Sequence changes in a minibinder against a lipocalin-like protein

The target is a lipocalin-like domain-containing protein from Flavobacteriaceae.

Target sequence: MKKYFLSVFSLVLLLAACSTDGDDNNEANDASSLVGTWAMTDVRFDDDPNNTSLNLADEIVDALVMENCFLVNFTFNADGTASADNKVNYLEVNAGPNGLDVPCPTQSDIESTLWSLNGNQLTFINDNQEEETITIQLDGNTLIIAGEDIDANNYTGAEVVFTKQ

Starting binder sequence: MEIVEFENYEELEEYLRENGYPGFNIEPDDEYEYEVVEPDISDLPIIMRQYREAGFEFVGIRVVEDDDGTRKVVAIFRRRRR

Structure prediction before any mutation:
Amino acid sequence: MKKYFLSVFSLVLLLAACSTDGDDNNEANDASSLVGTWAMTDVRFDDDPNNTSLNLADEIVDALVMENCFLVNFTFNADGTASADNKVNYLEVNAGPNGLDVPCPTQSDIESTLWSLNGNQLTFINDNQEEETITIQLDGNTLIIAGEDIDANNYTGAEVVFTKQ
Amino acid sequence: MEIVEFENYEELEEYLRENGYPGFNIEPDDEYEYEVVEPDISDLPIIMRQYREAGFEFVGIRVVEDDDGTRKVVAIFRRRRR
């Protein structure tokens, strides 16, 4: 399945039937470096000029970020709890004379879970009340969740970028 | 994926109203035919490309709630009738 500007928790849960082997890449990410609030600021794709549909997701996110509107926000707390604030279900995308007209949603869906981080392996409790582990890239104030960890045949080169607030 | 086709704006408007869907800032134009699709969100980029290749223009996207509380995507496309 493809990864878009949807909630990473919801999207990952829908797509996280993937089992990941080769989890011995133990970069020394301290769990405290993930603590904080992270806003989705970009969706990156391979440079494929023939994939205009992926450009739509980027256009929507870019338009909203220009207005300080962040569709997805994750908060990771030091006590092992996490929450997601997701506006995606309240998107209204309109065709306009100069491209897309995307007003910032005023409503959010809030979800909570438990989390732990071991190296670059983020583990959380999914919607089926099961532990699920994904690979993340955490570098200072940038958090990246790669699309190929979800479905390499459809999402290779897609990345969802979060910025620490 | 369900596709619903409409010969004109009046049919589309009645469908939207009957389902309680939010407004799509659509100006009436009798020269267009319309299609409403309810794709899975992960299929949306492919659907957008397929409609563009079929000569449709994009009208808008909304996220709506079904009677059972389930969220779904509603996308509208239009193409000039011959």
């Amino acid at each position: 399945m493809k990864k878009y500007f949807l909630s990473v928790f919801s999207l990952v849960l829908l797509l996280a039937a993937c089992s990941t082997d080769g989890d011995d890449n133990n970069e020394a990410n301290d769990a405290s470096s993930l603590v904080g609030t992270w806003a989705m600021t970009d969706v990156r794709f391979d440079d494929d000029p023939n994939n205009t549909s992926l450009n739509l997701a980027d256009e929507i996110v870019d338009a909203l970020v220009m207005e300080n509107c962040f569709l997805v926000n994750f908060t990771f707390n030091a006590d092992g709890t996490a929450s997601a604030d997701n506006k995606v279900n309240y998107l209204e995308v309109n065709a306009g004379p100069n491209g897309l007209d995307v007003p910032c949603p005023t409503q959010s869906d809030i979800e909570s879970t438990l989390w732990s981080l071991n190296g670059n392996q983020l583990t959380f409790i999914n919607d089926n009340q099961e532990e699920e582990t994904i690979t993340i890239q955490l570098d200072g104030n940038t958090l990246i969740i790669a699309g190929e960890d979800i479905d390499a045949n459809n999402y290779t080169g897609a990345e969802v970028v979060f910025t620490k607030q | 994926m369900e596709i619903v086709e409409f010969e004109n704006y009046e049919e589309l408007e009645e469908y939207l109203r009957e389902n309680g869907y939010p407004g799509f800032n659509i100006e009436p134009d009798d020269e267009y035919e319309y299609e409403v699709v309810e794709p899975d969100i992960s299929d949306l980029p492919i659907i957008m490309r397929q409609y563009r290749e079929a000569g449709f223009e994009f009208v808008g996207i909304r996220v709506v709630e079904d009677d059972d509380g389930t969220r779904k995507v509603v996308a509208i496309f239009r193409r000039r009738r011959r």

Nothing here is measured in a laboratory: all structures are computed, and each effect is judged from a prediction of the interface.

Design 1 makes the binder changes P45G, I46Q and G60S. In the second helix, P45 grazes target S53 and L54, while I46 has no steady contact; G60, in the third strand, lies lightly against target V93 and N94. The combination is expected to hurt, and the starting design remains the running best. No reliable pose emerges. Glycine may loosen the helix, or serine may crowd the strand.

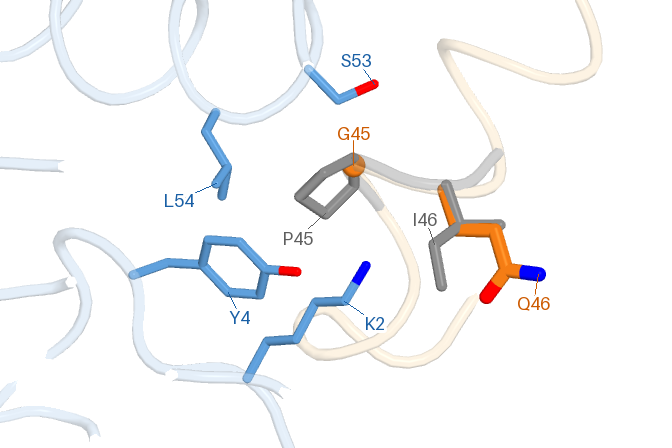
P45G and I46Q are overlaid on the earlier pose near target S53 and L54, with old side chains gray, new ones orange and target residues blue. Throughout, dashed lines are the polar contacts of just the one model drawn; the discussion ignores those that don't recur across predictions.

Design 2 combines I41E, R62F and R71Y. Helix residue I41 has no stable partner. R62, in the third strand, packs against target E92 and hydrogen-bonds to N94 and the V93 backbone; R71, in the fourth, rests on target N89 and hydrogen-bonds to Y90. These changes are expected to hurt, and the binder's placement becomes uncertain. Trading both arginines for rings while adding a glutamate plausibly suits this acidic target poorly.

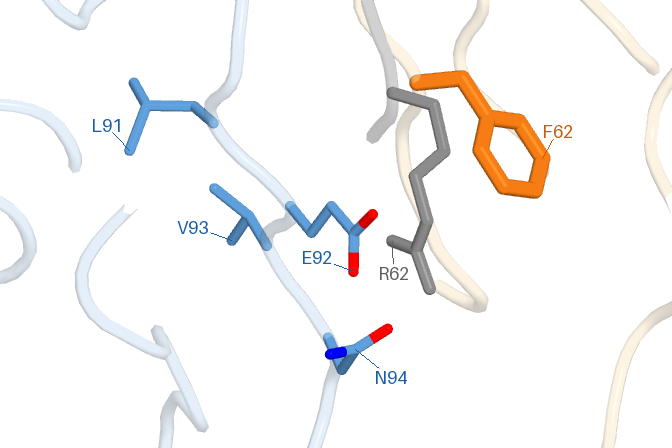
R62F is overlaid on the earlier pose beside target E92, V93 and N94.

Design 3 carries I46T, F58V and V63N. I46 holds no lasting contact, but in the third strand F58 sits against target V93, A95 and L100, and V63 against N89. The set is expected to hurt badly. With no dependable pose, one can only infer that valine covers too little of the hydrophobic patch or that asparagine weakens the strand.

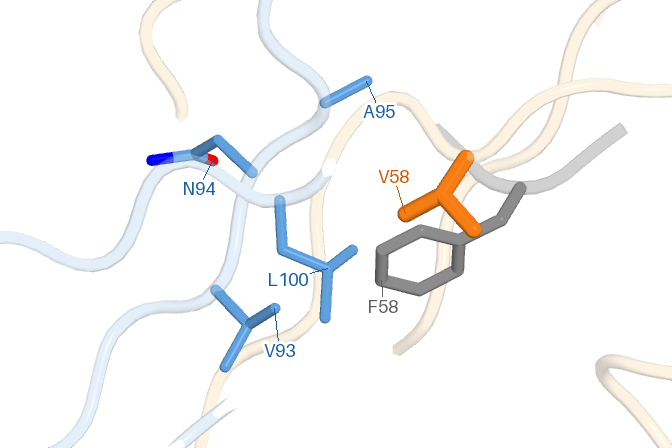
F58V is shown with target V93, A95 and L100.

Design 4 introduces N25S, S42R and R62K. Loop residue N25 has no steady partner, helix residue S42 brushes target Y155, and R62 engages target E92, V93 and N94. Together they are expected to hurt considerably, leaving no credible pose. Lysine keeps the charge at 62 but may not reproduce the hydrogen bonds of arginine's broad guanidinium group.

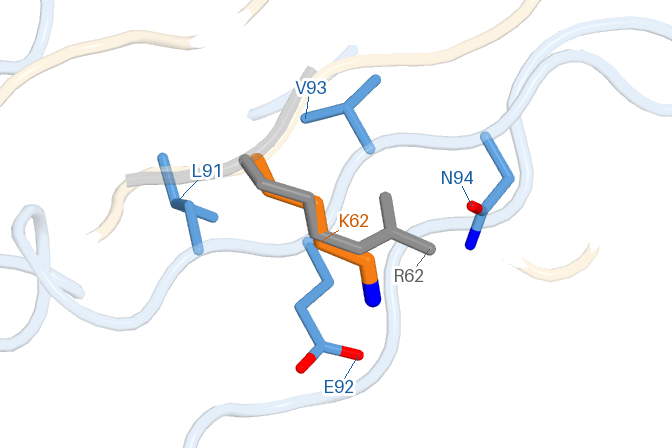
R62K is overlaid on the earlier pose near target E92, V93 and N94.

Design 5 pairs the same R62K with S42Q and M48L. Besides the contacts of S42 and R62 just described, this involves helix residue M48, which packs against target L56. Again the changes are expected to hurt a great deal, and the pose is unresolved. Suspicion falls on the shared lysine, although branched leucine might also fit L56 less well than flexible methionine.

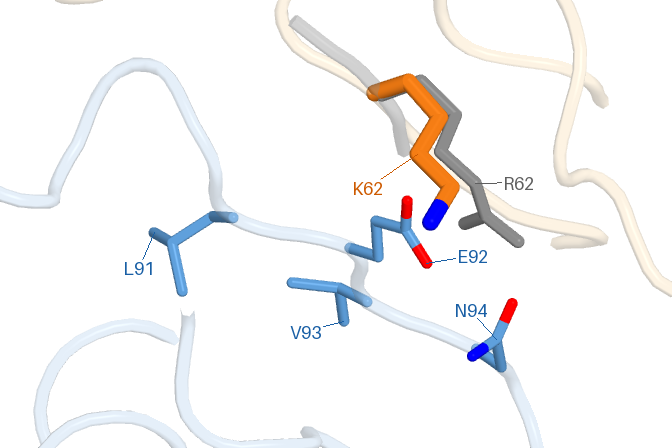
R62K appears with target L91 through N94, superimposed on the earlier pose.

Design 6 makes S42N, I46R and F58L. S42 skims target Y155, I46 has no regular partner, and F58 covers target V93, A95 and L100. This trio is expected to hurt severely and yields no trustworthy pose. Leucine, like valine before it, may be too small to replace the ring at 58.

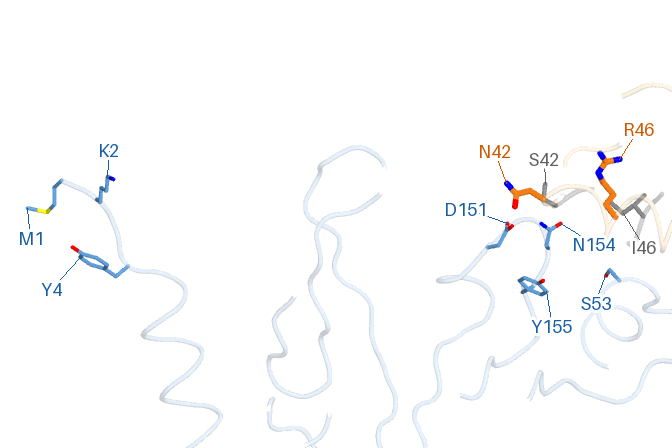
S42N and I46R are shown with target residues including S53, N154 and Y155.

Design 7 brings together I46Y, R49Y and R62S. Neither I46 nor R49, both in the helix, touches the target consistently, whereas R62 bonds to target V93 and N94. The result is expected to hurt greatly. The binder finds no clear position, possibly because serine is too short to reach arginine's partners.

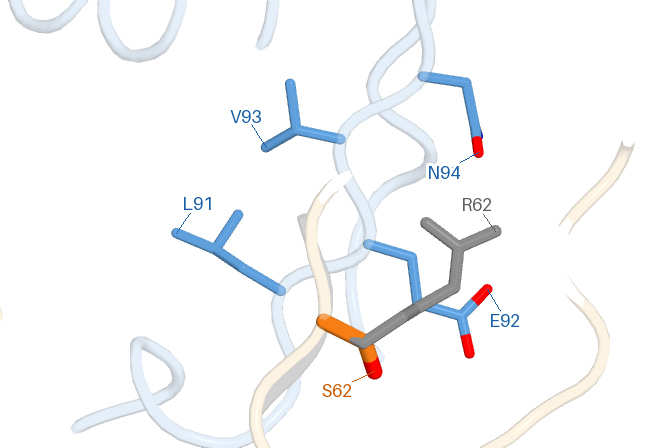
R62S is overlaid on the earlier pose beside target E92, V93 and N94.

Design 8 consists of I41V, S42L and V59F. I41 lacks a steady contact, S42 just reaches target Y155, and V59 forms a backbone hydrogen bond with target A95 in the manner of paired strands. These changes are expected to hurt substantially, with no reliable pose. The old contacts do not explain this, since phenylalanine could in principle make the same backbone bond.

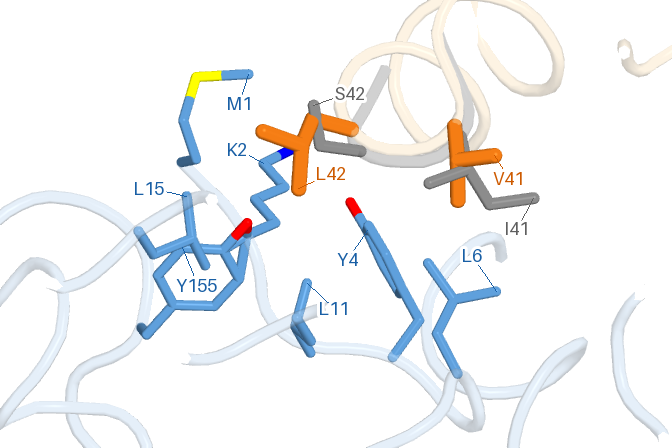
S42L and I41V are overlaid on the earlier pose near target M1, K2, Y4 and Y155.

Design 9 applies N25H, S42E and I46H. Of the original residues, only S42 reaches the target, lightly, at Y155. The combination is expected to hurt sharply, and the pose is uncertain. Such sparse contacts offer little explanation, though glutamate may be unwelcome near an acidic protein.

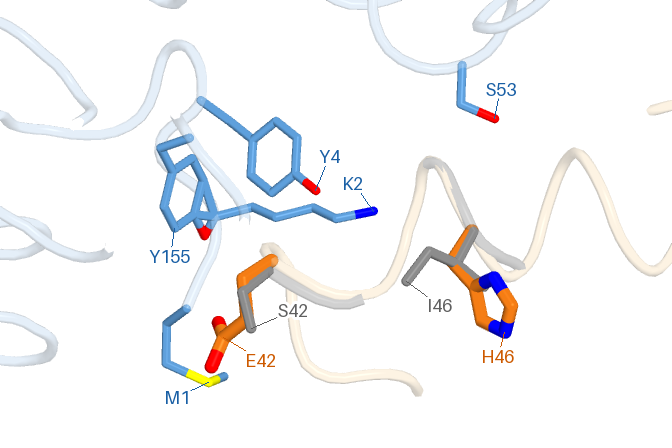
S42E and I46H are overlaid on the earlier pose near target S53 and Y155.

Design 10 contains I41M, I46R and R62M. Neither isoleucine has a lasting partner, while R62 lies on target E92 and bonds to V93 and N94. This set is expected to hurt heavily, so the starting design is still the running best. No convincing pose forms. Methionine offers length at 62 but lacks arginine's charge and hydrogen-bond donors, which may be what matters.

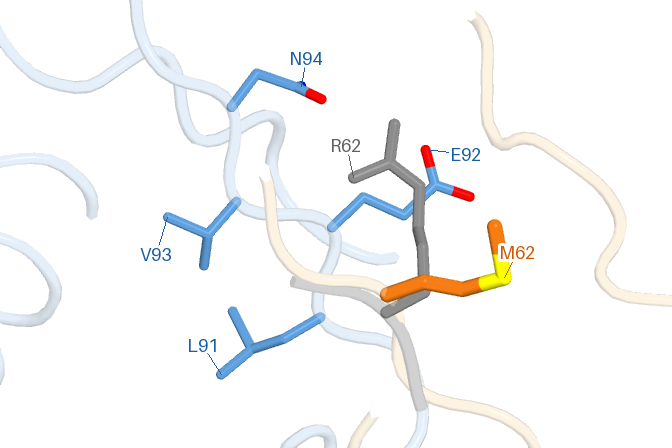
R62M is overlaid on the earlier pose beside target E92, V93 and N94.

Design 11 makes D40F, I41F and I46Q. D40 sits in the loop just before the second helix, and none of the three original residues contacts the target steadily. The changes are expected to help, and all carry forward into a new running best.

The binder shifts its pose. F40 lies against target N153, while F41 packs against target L56, A57, I60 and N154 and hydrogen-bonds to N154 through its backbone. Binder E65 gains a hydrogen bond to target N89, and binder R71 gives up its packing on N89 while gaining a salt bridge with target D151. Q46 remains without a steady partner. The likely benefit is burial of the F41 ring against a hydrophobic face of the target's helix, though no change is tested alone.

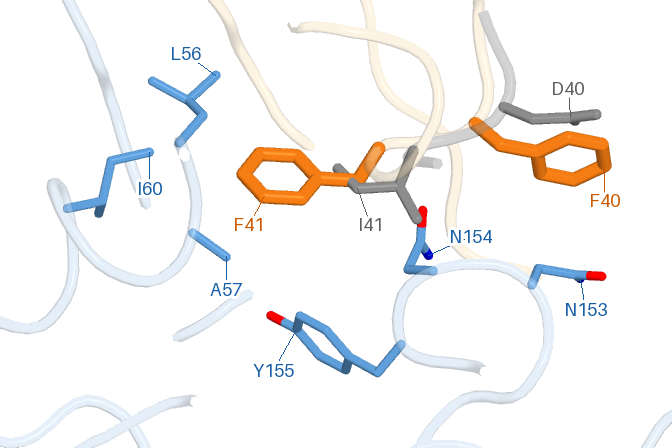
I41F and D40F are shown near target L56, A57, I60, N153 and N154, with the old binder laid onto the new pose.

Design 12 introduces F41L, T70E and R71L. F41 occupies the patch around target L56, T70 in the fourth strand grazes target N153, and R71 engages target V88, N89 and D151. The changes are expected to hurt badly, and a dependable pose is lost. Leucine at 71 cannot form the salt bridge, glutamate may repel D151, and leucine at 41 probably fills less space than the ring.

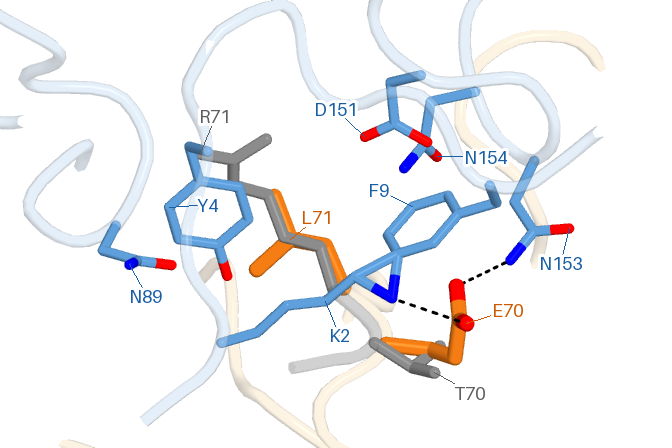
R71L and T70E are shown with target residues including N89, D151, N153 and N154.

Design 13 combines S42K, I61L and E65K. S42 now lightly touches target N153 and N154. In the third strand, I61 packs against target V93 and shares a backbone hydrogen bond with it, and E65 hydrogen-bonds to target N89. This combination is expected to help greatly and becomes the running best, with all three changes kept.

K42 packs against target F45 and N154, hydrogen-bonds to the N153 backbone and forms a backbone-to-backbone bond with N154. Binder F41 also reaches target F45. L61 preserves the contacts of isoleucine, and K65 only brushes N89. The new contacts point to K42, whose long chain can provide both packing and a polar tip, but the added positive charge at 42 and 65 may also suit the acidic target. Arginine at 42 accompanied a loss in design 4, though in the earlier background and alongside R62K.

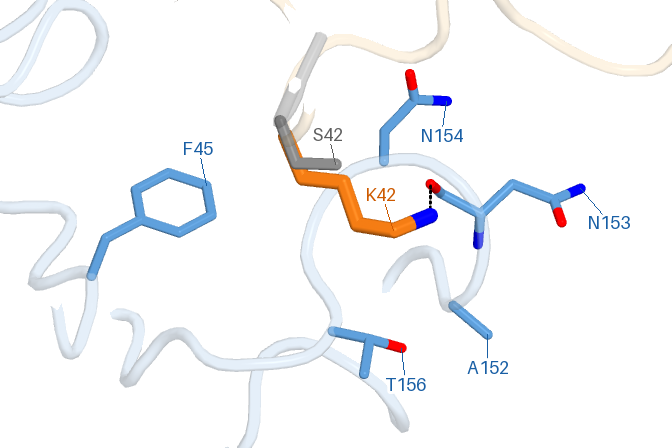
S42K is shown with target F45, N153 and N154.

Design 14 carries R49Y, V59I and R62F. R49 skims target N51, V59 pairs with the target A95 backbone, and R62 engages target E92, V93 and N94. The set is expected to hurt considerably. Y49 has no steady partner, I59 keeps the backbone bond, and F62 still packs against E92 but loses arginine's hydrogen bonds. Binder F41 also loses target F45, L56 and A57. New contacts elsewhere, including a backbone bond from binder V63 to target L91, apparently cannot compensate.

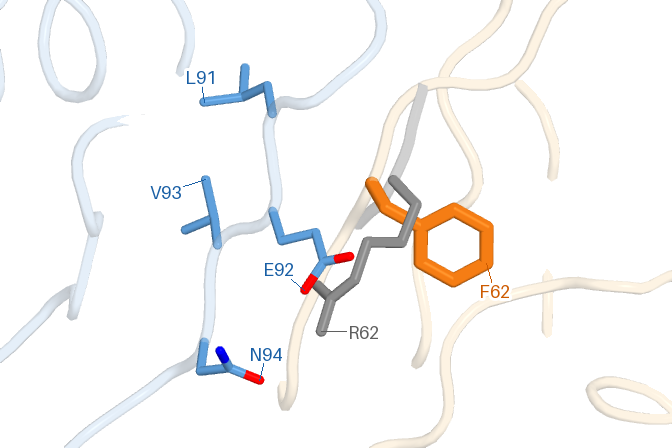
R62F is shown with target E92, V93 and N94.

Design 15 makes M48R, G60T and D68N. M48 rests on target L56, G60 barely reaches target V93, N94 and A95, and loop residue D68 has no stable contact. These changes are expected to hurt. R48 nevertheless keeps L56 and adds a salt bridge with target E59, while T60 hydrogen-bonds to target N94 and the V93 backbone; N68 stays free. Meanwhile binder F41 loses L56, and K42 and R62 lose their bonds to the target N153 and V93 backbones, respectively. The new interactions seem to displace more useful ones, with T60 perhaps competing with R62.

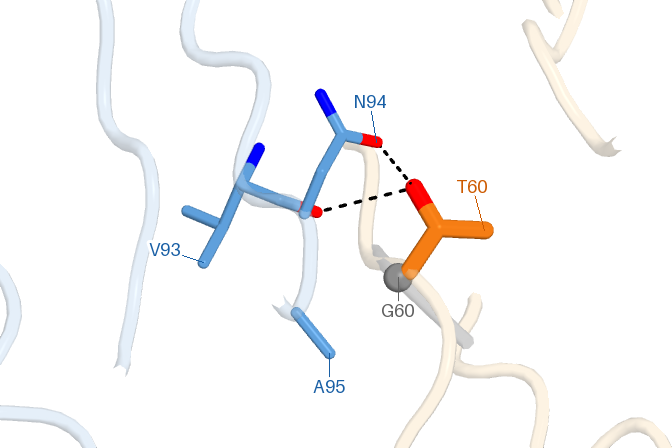
G60T is shown with target V93, N94 and A95.

Design 16 applies K42T, R62S and R71K. K42 holds target F45, N153 and N154, R62 holds target E92, V93 and N94, and R71 bonds to target N89, D151 and N154. The combination is expected to hurt severely and leaves the pose unresolved. Threonine and serine probably fall short of the old partners, and keeping a positive charge at 71 does not rescue the design.

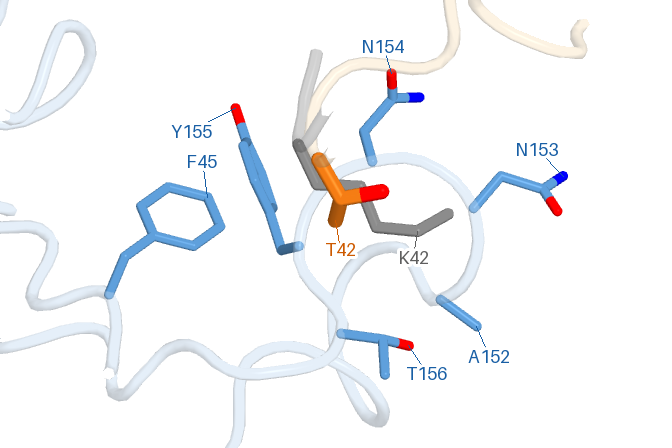
K42T is overlaid on the earlier pose near target F45, N153 and N154.

Design 17 consists of F41N, R49A and R62P. F41 nestles among target F45, L56, A57, I60, N154 and Y155, R49 grazes target N51, and R62 bonds to target V93 and N94. The changes are expected to hurt greatly, with no credible pose. Asparagine is likely too small and polar for the hydrophobic patch, and proline both removes arginine's hydrogen bonds and may distort the strand.

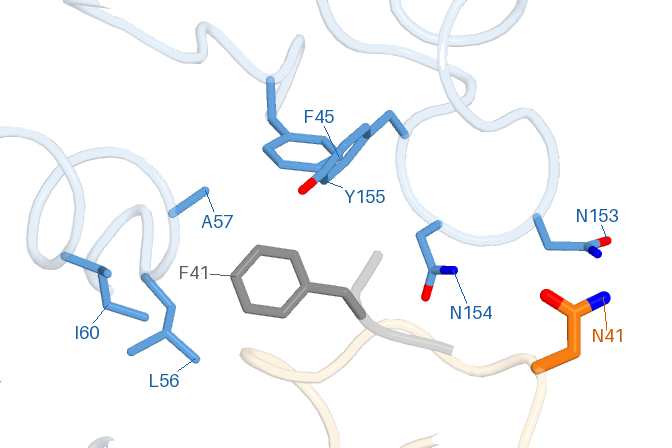
F41N is overlaid on the earlier pose among target F45, L56, A57, I60 and Y155.

Design 18 introduces F40M, R49Q and K65T. F40 packs against target N153 and N154, while R49 and K65 lightly touch target N51 and N89, respectively. Together they are expected to hurt. M40 retains only N153, Q49 has no steady partner, and T65 brushes target K2 and N89. Binder R62 gains a salt bridge with target E92, but F41 loses target F45 and Y155, and K42 also loses F45. The ring at 40 may help seat its neighbors, although the loss of positive charge could matter too.

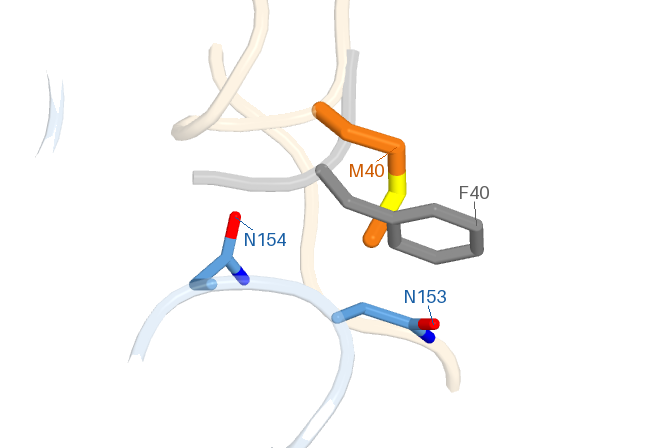
F40M is shown with target N153 and N154.

Design 13 is the best overall, with a confidently modelled interface that is predicted to be far better than that of the starting design. It carries D40F, I41F, S42K, I46Q, I61L and E65K.

Final binder sequence: MEIVEFENYEELEEYLRENGYPGFNIEPDDEYEYEVVEPFFKDLPQIMRQYREAGFEFVGLRVVKDDDGTRKVVAIFRRRRR

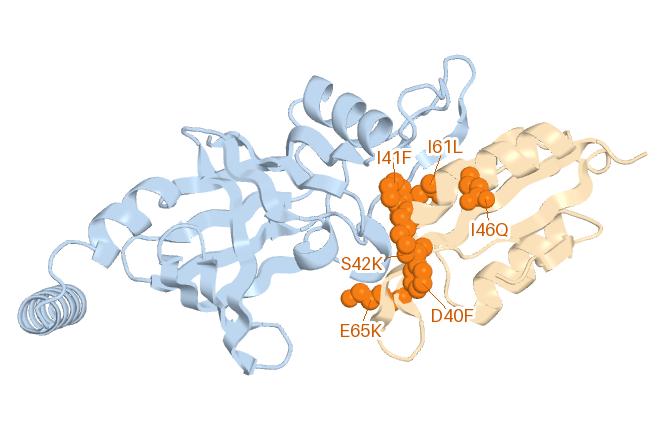
The final complex shows the target in pale blue, the binder in pale orange and the side chains that differ from the start as orange spheres.

The predictions favor a binder that grips this target with both a helix and a strand. At the helix, they favor phenylalanine at binder position 41 against target F45, L56, A57, I60 and Y155, flanked by an aromatic residue at 40 and lysine at 42 along target N153 and N154. Hydrophobic L44 and M48 of the binder also cover target L56. At the strand, binder V59 and L61 pair with the backbones of target A95 and V93, F58 covers target V93 and L100, and V63 packs against target V88, N89 and L91. Arginine is favored at 62, for hydrogen bonds to target V93 and N94, and at 71, for target N89 and D151.

The predictions argue against replacing either arginine, even with lysine, against smaller side chains at 40, 41 and 58, and against adding acidic residues near the interface or enlarging binder G60. Because every design changes several residues at once, each of these preferences is an inference from combined effects.